# Sequential edits to a minibinder against invasion protein IalB

The target is invasion protein IalB from Rhodobacterales.

Target sequence: MKVELKVDAAMTRLMIALLISCLPATGVLAEWAMRPPKAGDDNGSAVVQNAEGHRLKIGCGNGGSIAISLTPDTRPADLKFVGDGAVIYFRVDGGRPLQMPATCGTQGCYQDFMLGGEPWPISQMRAITSALRVGSSVDVLLGGKIMSRFDLSGSSAALSELEARTQCDGL

Starting binder sequence: DEYRREIEDLIREYDLPPDVAAVIRRVLDAFEDKGFIHRILRKLIERNAGNTKAIKSIANFLLD

Predicted starting complex, target first:
Amino acid sequence: MKVELKVDAAMTRLMIALLISCLPATGVLAEWAMRPPKAGDDNGSAVVQNAEGHRLKIGCGNGGSIAISLTPDTRPADLKFVGDGAVIYFRVDGGRPLQMPATCGTQGCYQDFMLGGEPWPISQMRAITSALRVGSSVDVLLGGKIMSRFDLSGSSAALSELEARTQCDGL
Amino acid sequence: DEYRREIEDLIREYDLPPDVAAVIRRVLDAFEDKGFIHRILRKLIERNAGNTKAIKSIANFLLD
């Protein structure tokens, strides 16, 4: 009897340990979250992190400006020397890629505020955010190669929270 | 040091309001790769010269 009880206790601890070990994969799969403005700042963001630790961030300021960044530097090795005028693409669920001109470097890719000297219209930013709301996953591409991939679970809720906390329309 | 002077020159050239200039300086200080962030800040300021609200909002995004 005592031996069976001792074995039962060890089996219980093993089952608990296995359950803990079998809990969601690493902390690398994160849902989309809204990050409110810090004290003294007027900008918030919606952000997601993938299994590789890459972060896609969408910001909206009280001035209604939309910004997008991908961090850290995830450029393919043969494309690390793309200068100004890089164009990254967002491909939601294998659909039509949506372009975003970007400045890319050692700390990631950030939305470019100039494309051939022409303003980059907010409607193109909204096309990207709208696609991110309704999909399951997004590939982020440079030069035809995938820089990152993100799960889109919770994107619509996070973007709606961001819109509620900022002055951007039509996220 | 060299990038700080160039950013201060841009702030002066475009007559940025003090609150906007303060955020720009915070962005410059927050990024380790000064050449990279200087290139971003120059584009931000030059492209949006008539829209200081947009400059401030995007600079705050860079800090977050």

All structures and outcomes described here are computational predictions, and none has been tested experimentally.

## Mutant 1: F31N

The starting design is the first template. Its loop residue Phe31, which rests against target Gln107 and Tyr110, becomes asparagine. The mutant scores below the template and is dropped. Asn31 cannot be placed with confidence, so the loss of aromatic contact is only a tentative explanation.

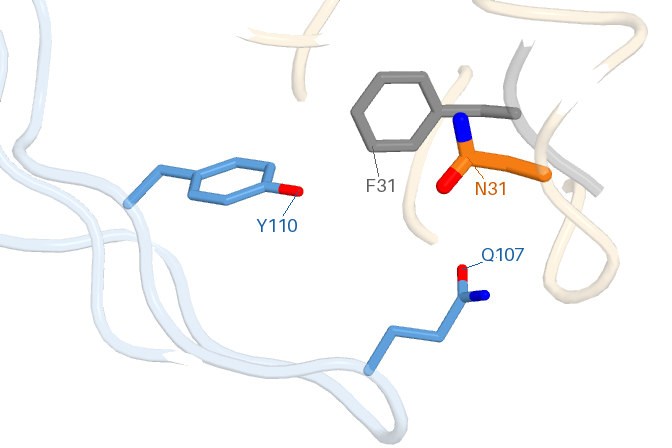
F31N beside target Gln107 and Tyr110, with the old side chain in gray, the new one in orange and target residues in blue. Only one of the repeated predictions is pictured each time, with dashes for its possible hydrogen bonds; a bond that most other predictions lack is treated as absent in the text.

## Mutant 2: A54E

Glutamate replaces Ala54, a residue of binder helix 4 that only grazes target Ser65. This mutant scores above the template and takes its place. Glu54 meets target Gly61 and Gly63 and hydrogen-bonds to the backbone of Asn62, Gly63 and Ser65, as well as the Ser65 side chain. Elsewhere, binder Arg39, Lys43 and Ile58 gain contact with target Asp84, Asp112 and Gly61, respectively. The benefit may come from reaching polar groups that alanine cannot, or from the closer fit overall.

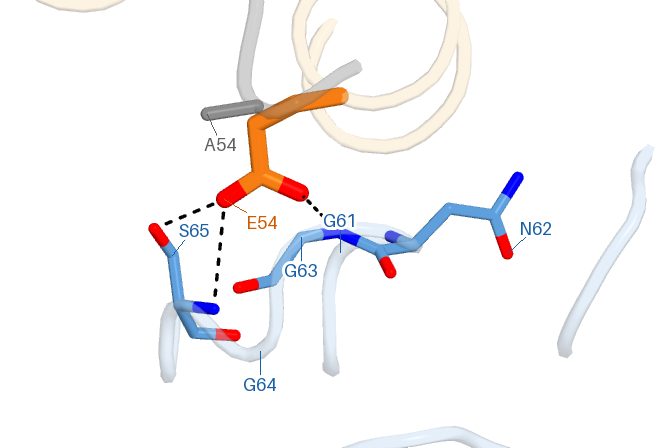
A54E with the target segment from Gly61 to Ser65.

## Mutant 3: K53W

Binder Lys53, in helix 4, has only a marginal contact with target Asn62 and is changed to tryptophan. The result scores below the template. Trp53 lies against Asn62 and forms a backbone hydrogen bond with it, while binder Asn60 loses contact with target Asp41. A large ring at this polar edge probably buries too little surface to be useful.

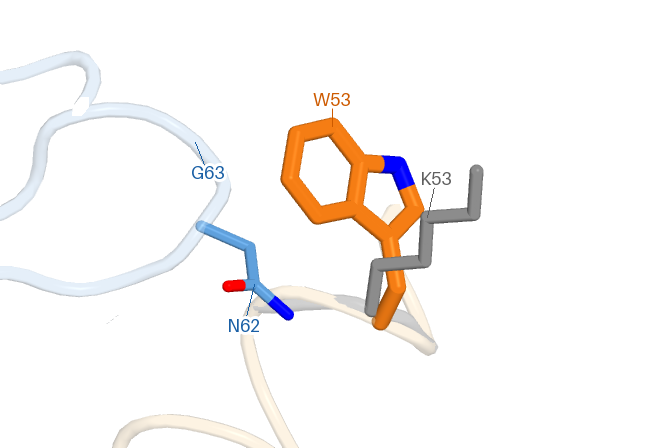
K53W near target Asn62 and Gly63.

## Mutant 4: I58F

In the template, Ile58 of binder helix 4 lies against target Gly61. With phenylalanine here, the design scores above the template, and the edit is carried forward with A54E. The ring contacts target Ser65, Ala67, Gln111 and Phe113, and plausibly fills the space between the strands and Phe113 better than isoleucine does. Binder Arg47 also gains a salt bridge to target Asp112, while binder Lys43 and Glu54 give up some contacts.

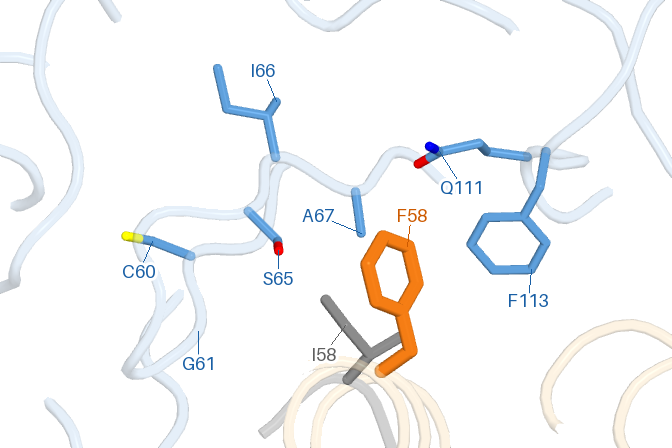
I58F among target residues including Gly61, Ser65, Ala67, Gln111 and Phe113.

## Mutant 5: F31L

Leucine takes the place of binder Phe31, the loop residue touching target Gln107 and Tyr110. The mutant scores far below the template. Leu31 keeps the Gln107 contact but no longer reaches Tyr110. Hydrophobicity alone thus seems insufficient, and the contact between the aromatic rings is likely to matter.

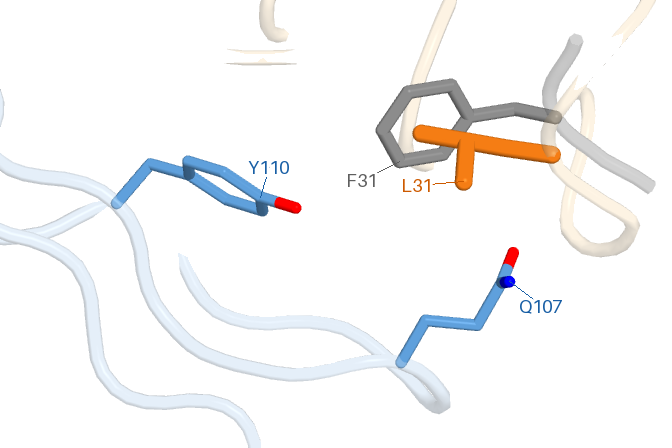
F31L beside target Gln107 and Tyr110.

## Mutant 6: K43R

Lys43, in binder helix 3, forms salt bridges with target Asp84 and Asp112 and a hydrogen bond with Thr103. Changing it to arginine gives a design that scores below the template. Arg43 preserves the salt bridges but loses the bond to Thr103. The compact ammonium group of lysine may fit among these partners better than a broad, flat guanidinium group.

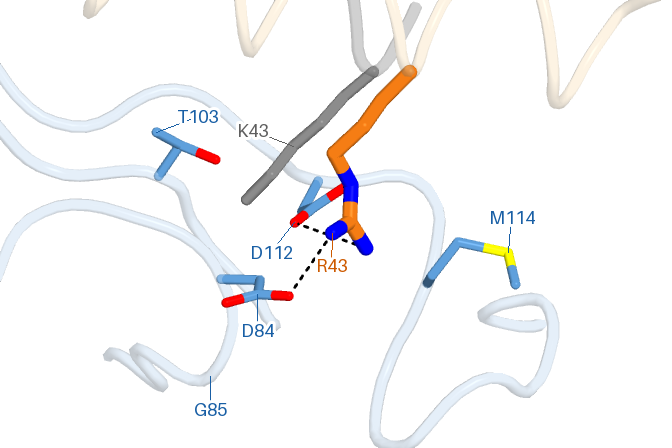
K43R with target residues including Asp84, Thr103 and Asp112.

## Mutant 7: F61W

Phe61 of binder helix 4 lies across the target's strands, touching Lys57, Gly59, Ala67, Ile68 and Ser69, with a backbone hydrogen bond to Lys57. The tryptophan mutant scores far below the template. Trp61 retains all of these interactions and also reaches target Tyr110, so the contacts do not explain the result. The larger ring may be difficult to accommodate without strain.

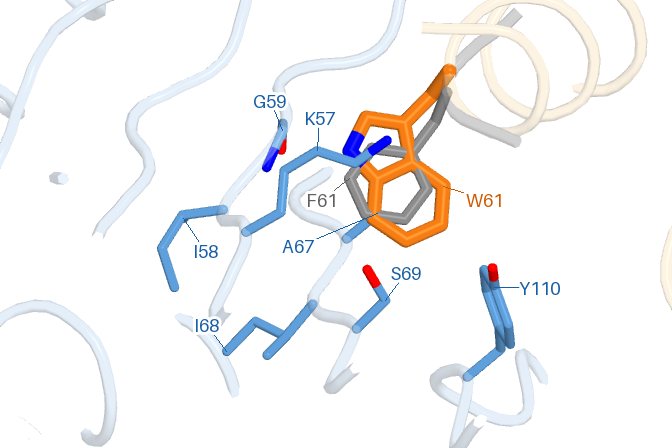
F61W with target Lys57 to Gly59, Ala67 to Ser69, and Tyr110.

## Mutant 8: F61V

Binder Phe61, which spans target Lys57, Gly59 and Ala67 to Ser69, is now changed to valine. This design scores far below the template. Val61 keeps the backbone hydrogen bond to target Lys57 but otherwise rests only on Gly59 and Cys60. The small side chains of glycine and alanine leave room on a sheet for a flat ring, and valine is probably too short to fill it.

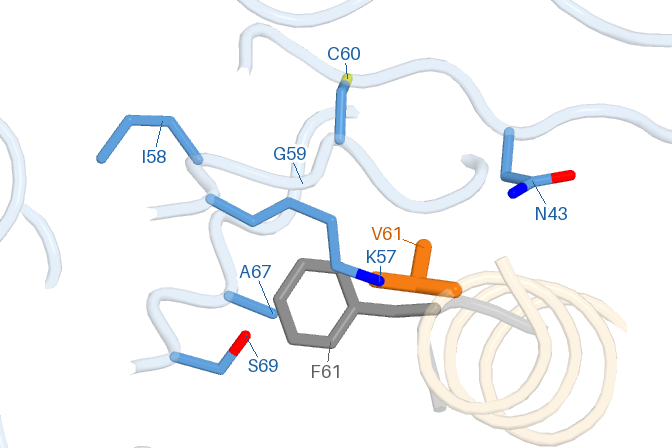
F61V near target residues including Lys57, Gly59, Cys60, Ala67 and Ser69.

## Mutant 9: K43A

This edit trims binder Lys43 to alanine, removing the amine that engages target Asp84, Asp112 and Thr103. The mutant scores below the template. Ala43 makes only a glancing contact with target Phe113. The likely cost is the polar network, as the acidic patch loses a complementary charge and Thr103 loses its partner.

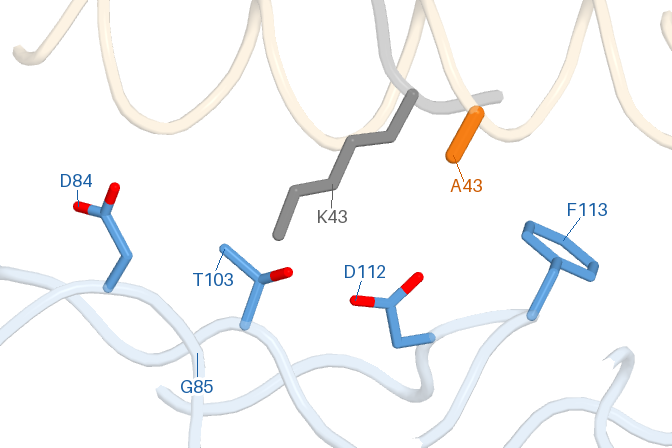
K43A with target Asp84, Gly85, Thr103, Asp112 and Phe113.

## Mutant 10: F31Y and L44A

Binder Phe31, against target Gln107 and Tyr110, becomes tyrosine, and Leu44 of binder helix 3, against target Phe113, becomes alanine. Together they score about level with the template, and neither is kept. Tyr31 retains the ring's contacts and adds a hydrogen bond to Tyr110. Ala44 still touches Phe113, now joined by binder Asn48. Both edits may be tolerated, or a gain from one may offset a loss from the other.

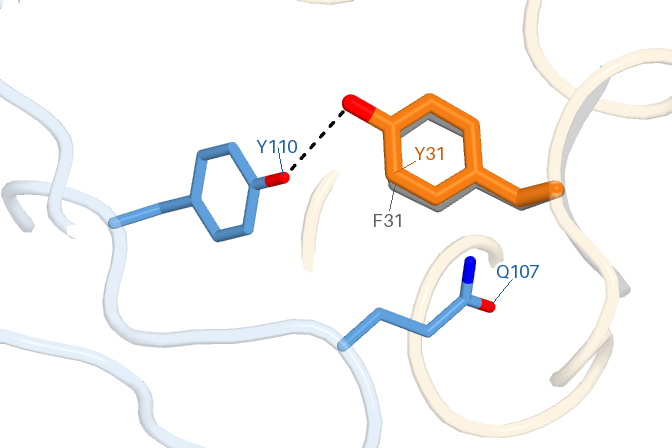
F31Y beside target Gln107 and Tyr110.

## Mutant 11: F31N

Asparagine again replaces binder Phe31, next to target Gln107 and Tyr110, this time in the template carrying A54E and I58F. It scores far below that template. Asn31 touches and hydrogen-bonds to Gln107 but misses Tyr110, and binder Glu32 and Asp33 lose their backbone hydrogen bonds to Gln107. This suggests that the ring also helps position the surrounding binder loop.

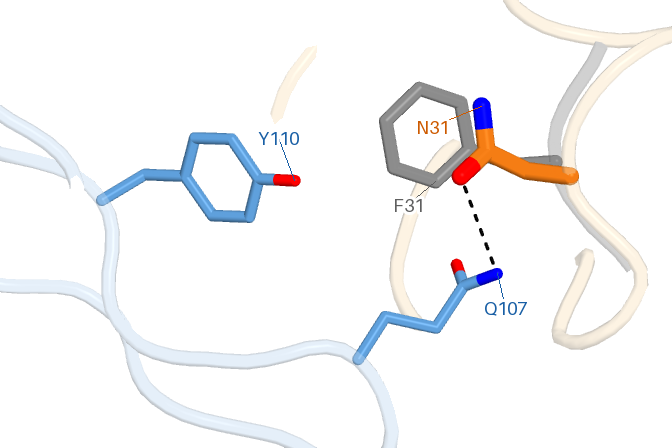
F31N in the updated template, with target Gln107 and Tyr110.

## Mutant 12: R47K

Arg47 of binder helix 3 forms a salt bridge with target Asp112 and lies along Phe113 and Met114. The lysine mutant scores above the template and becomes the new one. Lys47 keeps the contacts with Phe113 and Met114 but lacks the salt bridge, so no added contact accounts for the gain. A slimmer side chain may suit this nonpolar spot, particularly as binder Lys43 already pairs with Asp112.

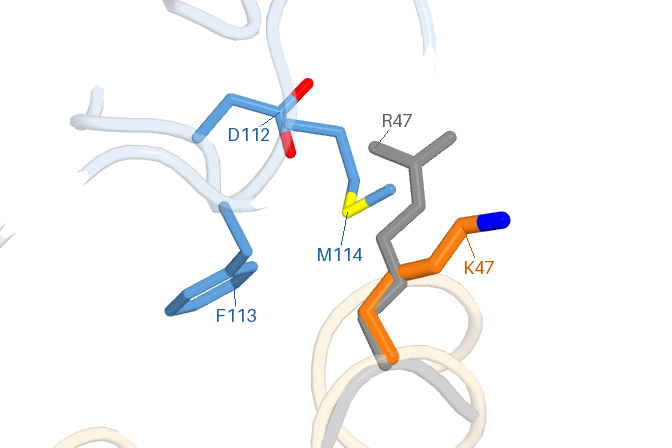
R47K alongside target Asp112, Phe113 and Met114.

## Mutant 13: F61L

Leucine is substituted for binder Phe61, whose ring covers target Lys57, Gly59 and Ala67 to Ser69. The resulting design scores far below the template. Leu61 touches target Asn43 and Gly59 and keeps the backbone bond to Lys57, but leaves the Ala67 to Ser69 strand. Binder Asp33 and Asn60 also lose packing against target Thr106 and Asn43, respectively. A branched aliphatic group apparently cannot reproduce the ring's flat coverage.

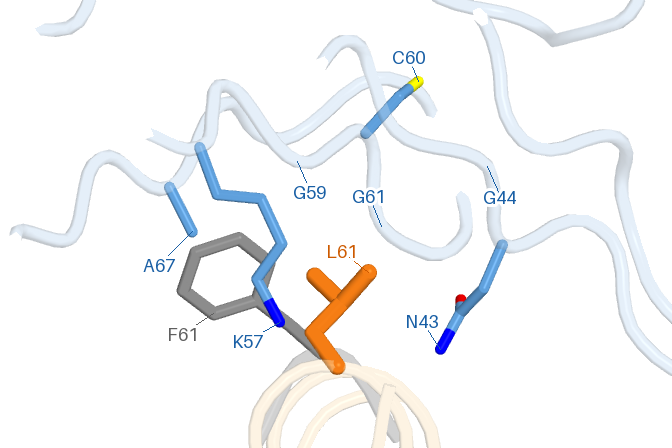
F61L near target residues including Asn43, Lys57, Gly59 and Ala67.

## Mutant 14: E54V

Binder Glu54, whose contact in the current template is a hydrogen bond to target Ser65, is changed to valine. Mutant and template score about the same, and glutamate stays. Val54 has no persistent contact with the target, and binder Asp33 loses its packing against target Gln107. The Ser65 bond thus appears dispensable in this background, even though A54E helps in the starting design.

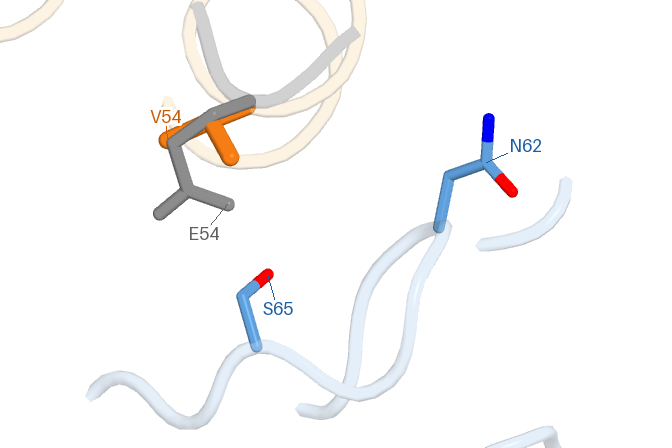
E54V near target Asn62 and Ser65.

## Mutant 15: D64L

The binder's C-terminal Asp64 makes a backbone hydrogen bond to target Arg35 and a hydrogen bond to Ser45. With leucine in its place, the design scores far below the template. Leu64 has only a backbone hydrogen bond to target Lys57, and binder Arg39 loses its salt bridge with target Asp84. A nonpolar side chain is probably a poor match for this basic, polar patch.

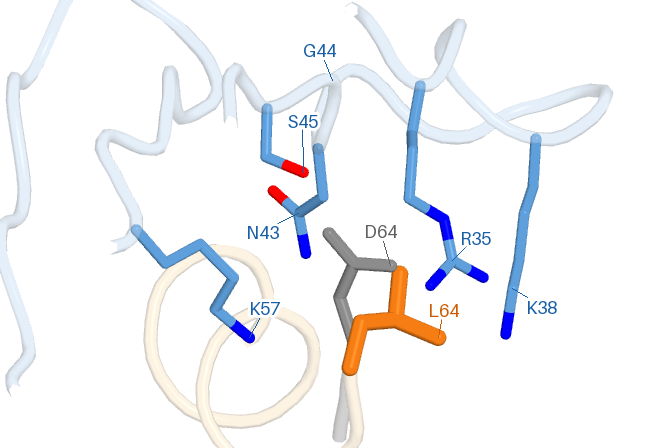
D64L with target residues including Arg35, Lys38, Ser45 and Lys57.

## Mutant 16: G35E and N51R

Gly35 in binder helix 3 becomes glutamate, and Asn51 in a binder loop becomes arginine; neither original residue has a lasting contact with the target. The double mutant scores above the template, and both edits are carried forward. The new side chains also make no stable contact with the target. Elsewhere, binder Arg39 settles against target Asp84, and binder Lys43 against target Asp112 and Phe113, while binder Asp33 loses packing against target Thr106 and binder Glu54 its bond to target Ser65. The effect may be indirect, for example through a steadier helix once glycine is replaced, but it cannot be assigned to either edit.

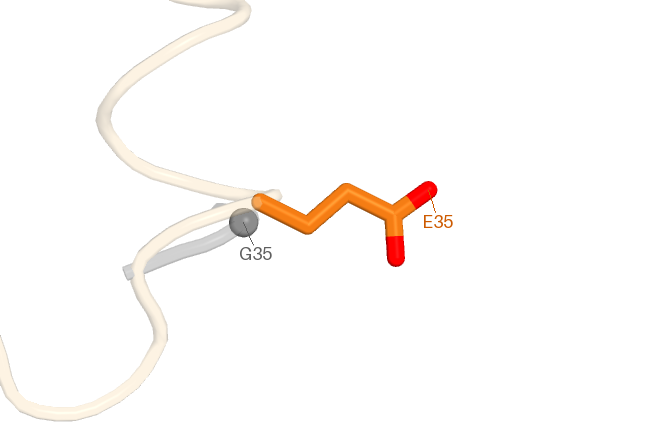
G35E on the binder, with no target residue near enough to be drawn.

## Mutant 17: F61M

Methionine replaces binder Phe61 over target Lys57, Gly59 and Ala67 to Ser69. This mutant scores far below the template. Met61 keeps the backbone bond to Lys57 and touches target Asn43, Gly59, Cys60, Gly61 and Ala67, but not Ile68 or Ser69. Binder Lys43 also loses its packing against target Asp112 and Phe113. The flexible chain seems to settle along one strand, whereas the rigid ring bridges neighboring strands more fully.

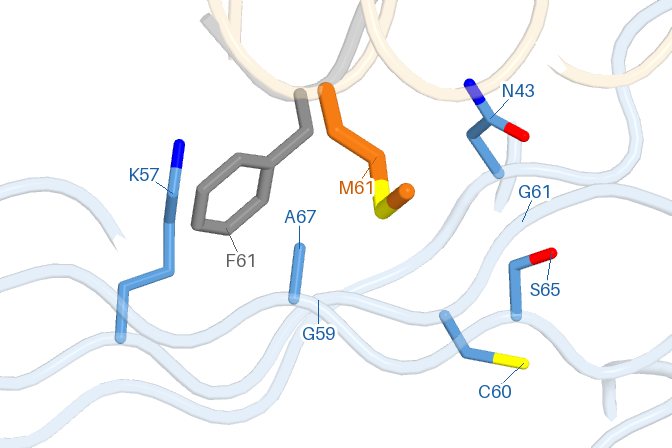
F61M among target residues including Asn43, Lys57, Gly59, Cys60, Gly61 and Ala67.

## Mutant 18: F31T

Binder Phe31, in contact with target Gln107 and Tyr110, is changed to threonine. The design scores far below the template. Thr31 merely brushes Gln107, binder Glu32 loses its backbone bond to that residue, and binder Lys43 loses packing against target Asp112 and Phe113. As with leucine and asparagine, failure to reach Tyr110 is the likely cause.

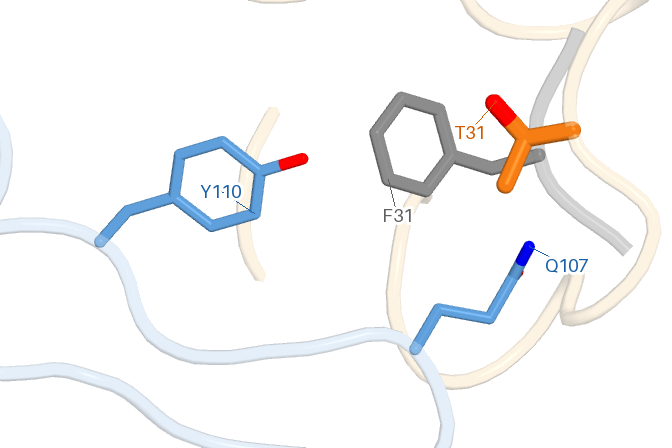
F31T beside target Gln107 and Tyr110.

## Mutant 19: D64N

In the current template, binder Asp64 forms a salt bridge with target Arg35, a hydrogen bond with Ser45 and a backbone hydrogen bond with Lys57. The asparagine mutant scores on a par with the template, which is retained. Asn64 keeps only the backbone bond, the same contact that Leu64 makes, so these contacts do not explain the difference between the two. Polarity may matter more here than charge.

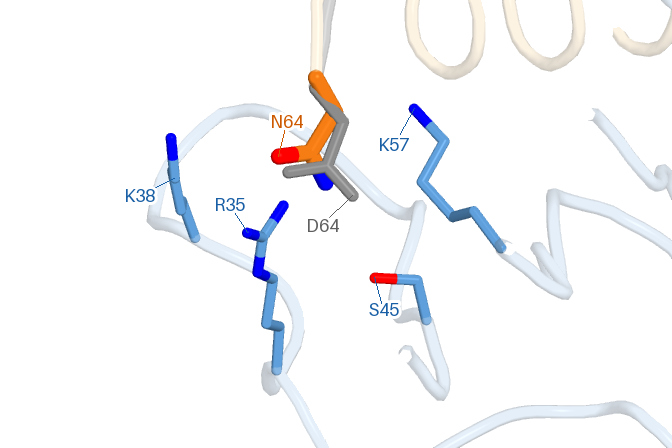
D64N with target Arg35, Lys38, Ser45 and Lys57.

## Final design

The best design is mutant 16, which carries G35E, R47K, N51R, A54E and I58F. It scores far above the starting design, and its interface is predicted with confidence.

Final binder sequence: DEYRREIEDLIREYDLPPDVAAVIRRVLDAFEDKEFIHRILRKLIEKNAGRTKEIKSFANFLLD

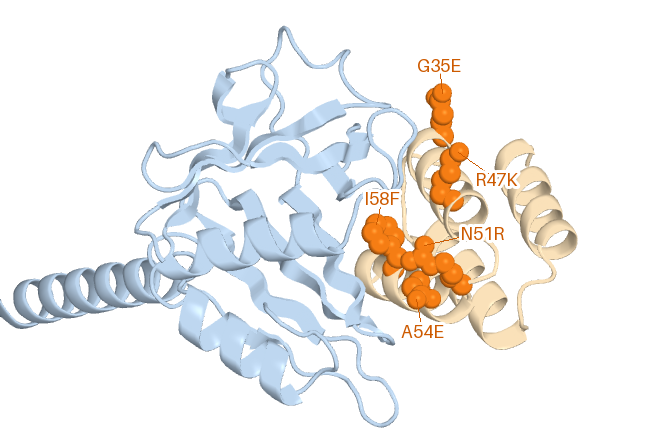
The final complex, with the target in pale blue, the binder in pale orange and side chains that differ from the start as orange spheres.

## What the target favors in a binder

The predictions favor aromatic rings at binder positions 31, 58 and 61. Position 61 is the most selective: phenylalanine spans the target strands around Gly59 and Ala67, and tryptophan, valine, leucine and methionine all fare far worse. Position 31 calls for a ring that reaches target Tyr110, with tyrosine a possible alternative that is examined only alongside L44A. At position 58, phenylalanine against target Ala67 and Phe113 is preferred to isoleucine. Binder Phe36, Ile40 and Leu62 also contact target Tyr110, but are not varied.

Among the binder's polar positions, the predictions favor lysine at 43, where it links target Asp84, Asp112 and Thr103, and lysine over arginine at 47. Position 64 accepts aspartate or asparagine. Glutamate at 54 improves on alanine, although valine later does about as well, and binder Glu35 and Arg51 are supported only as a pair. The edits to avoid for predicted binding are nonaromatic residues at 31, replacement of Phe61, arginine or alanine at 43, tryptophan at 53 and leucine at 64.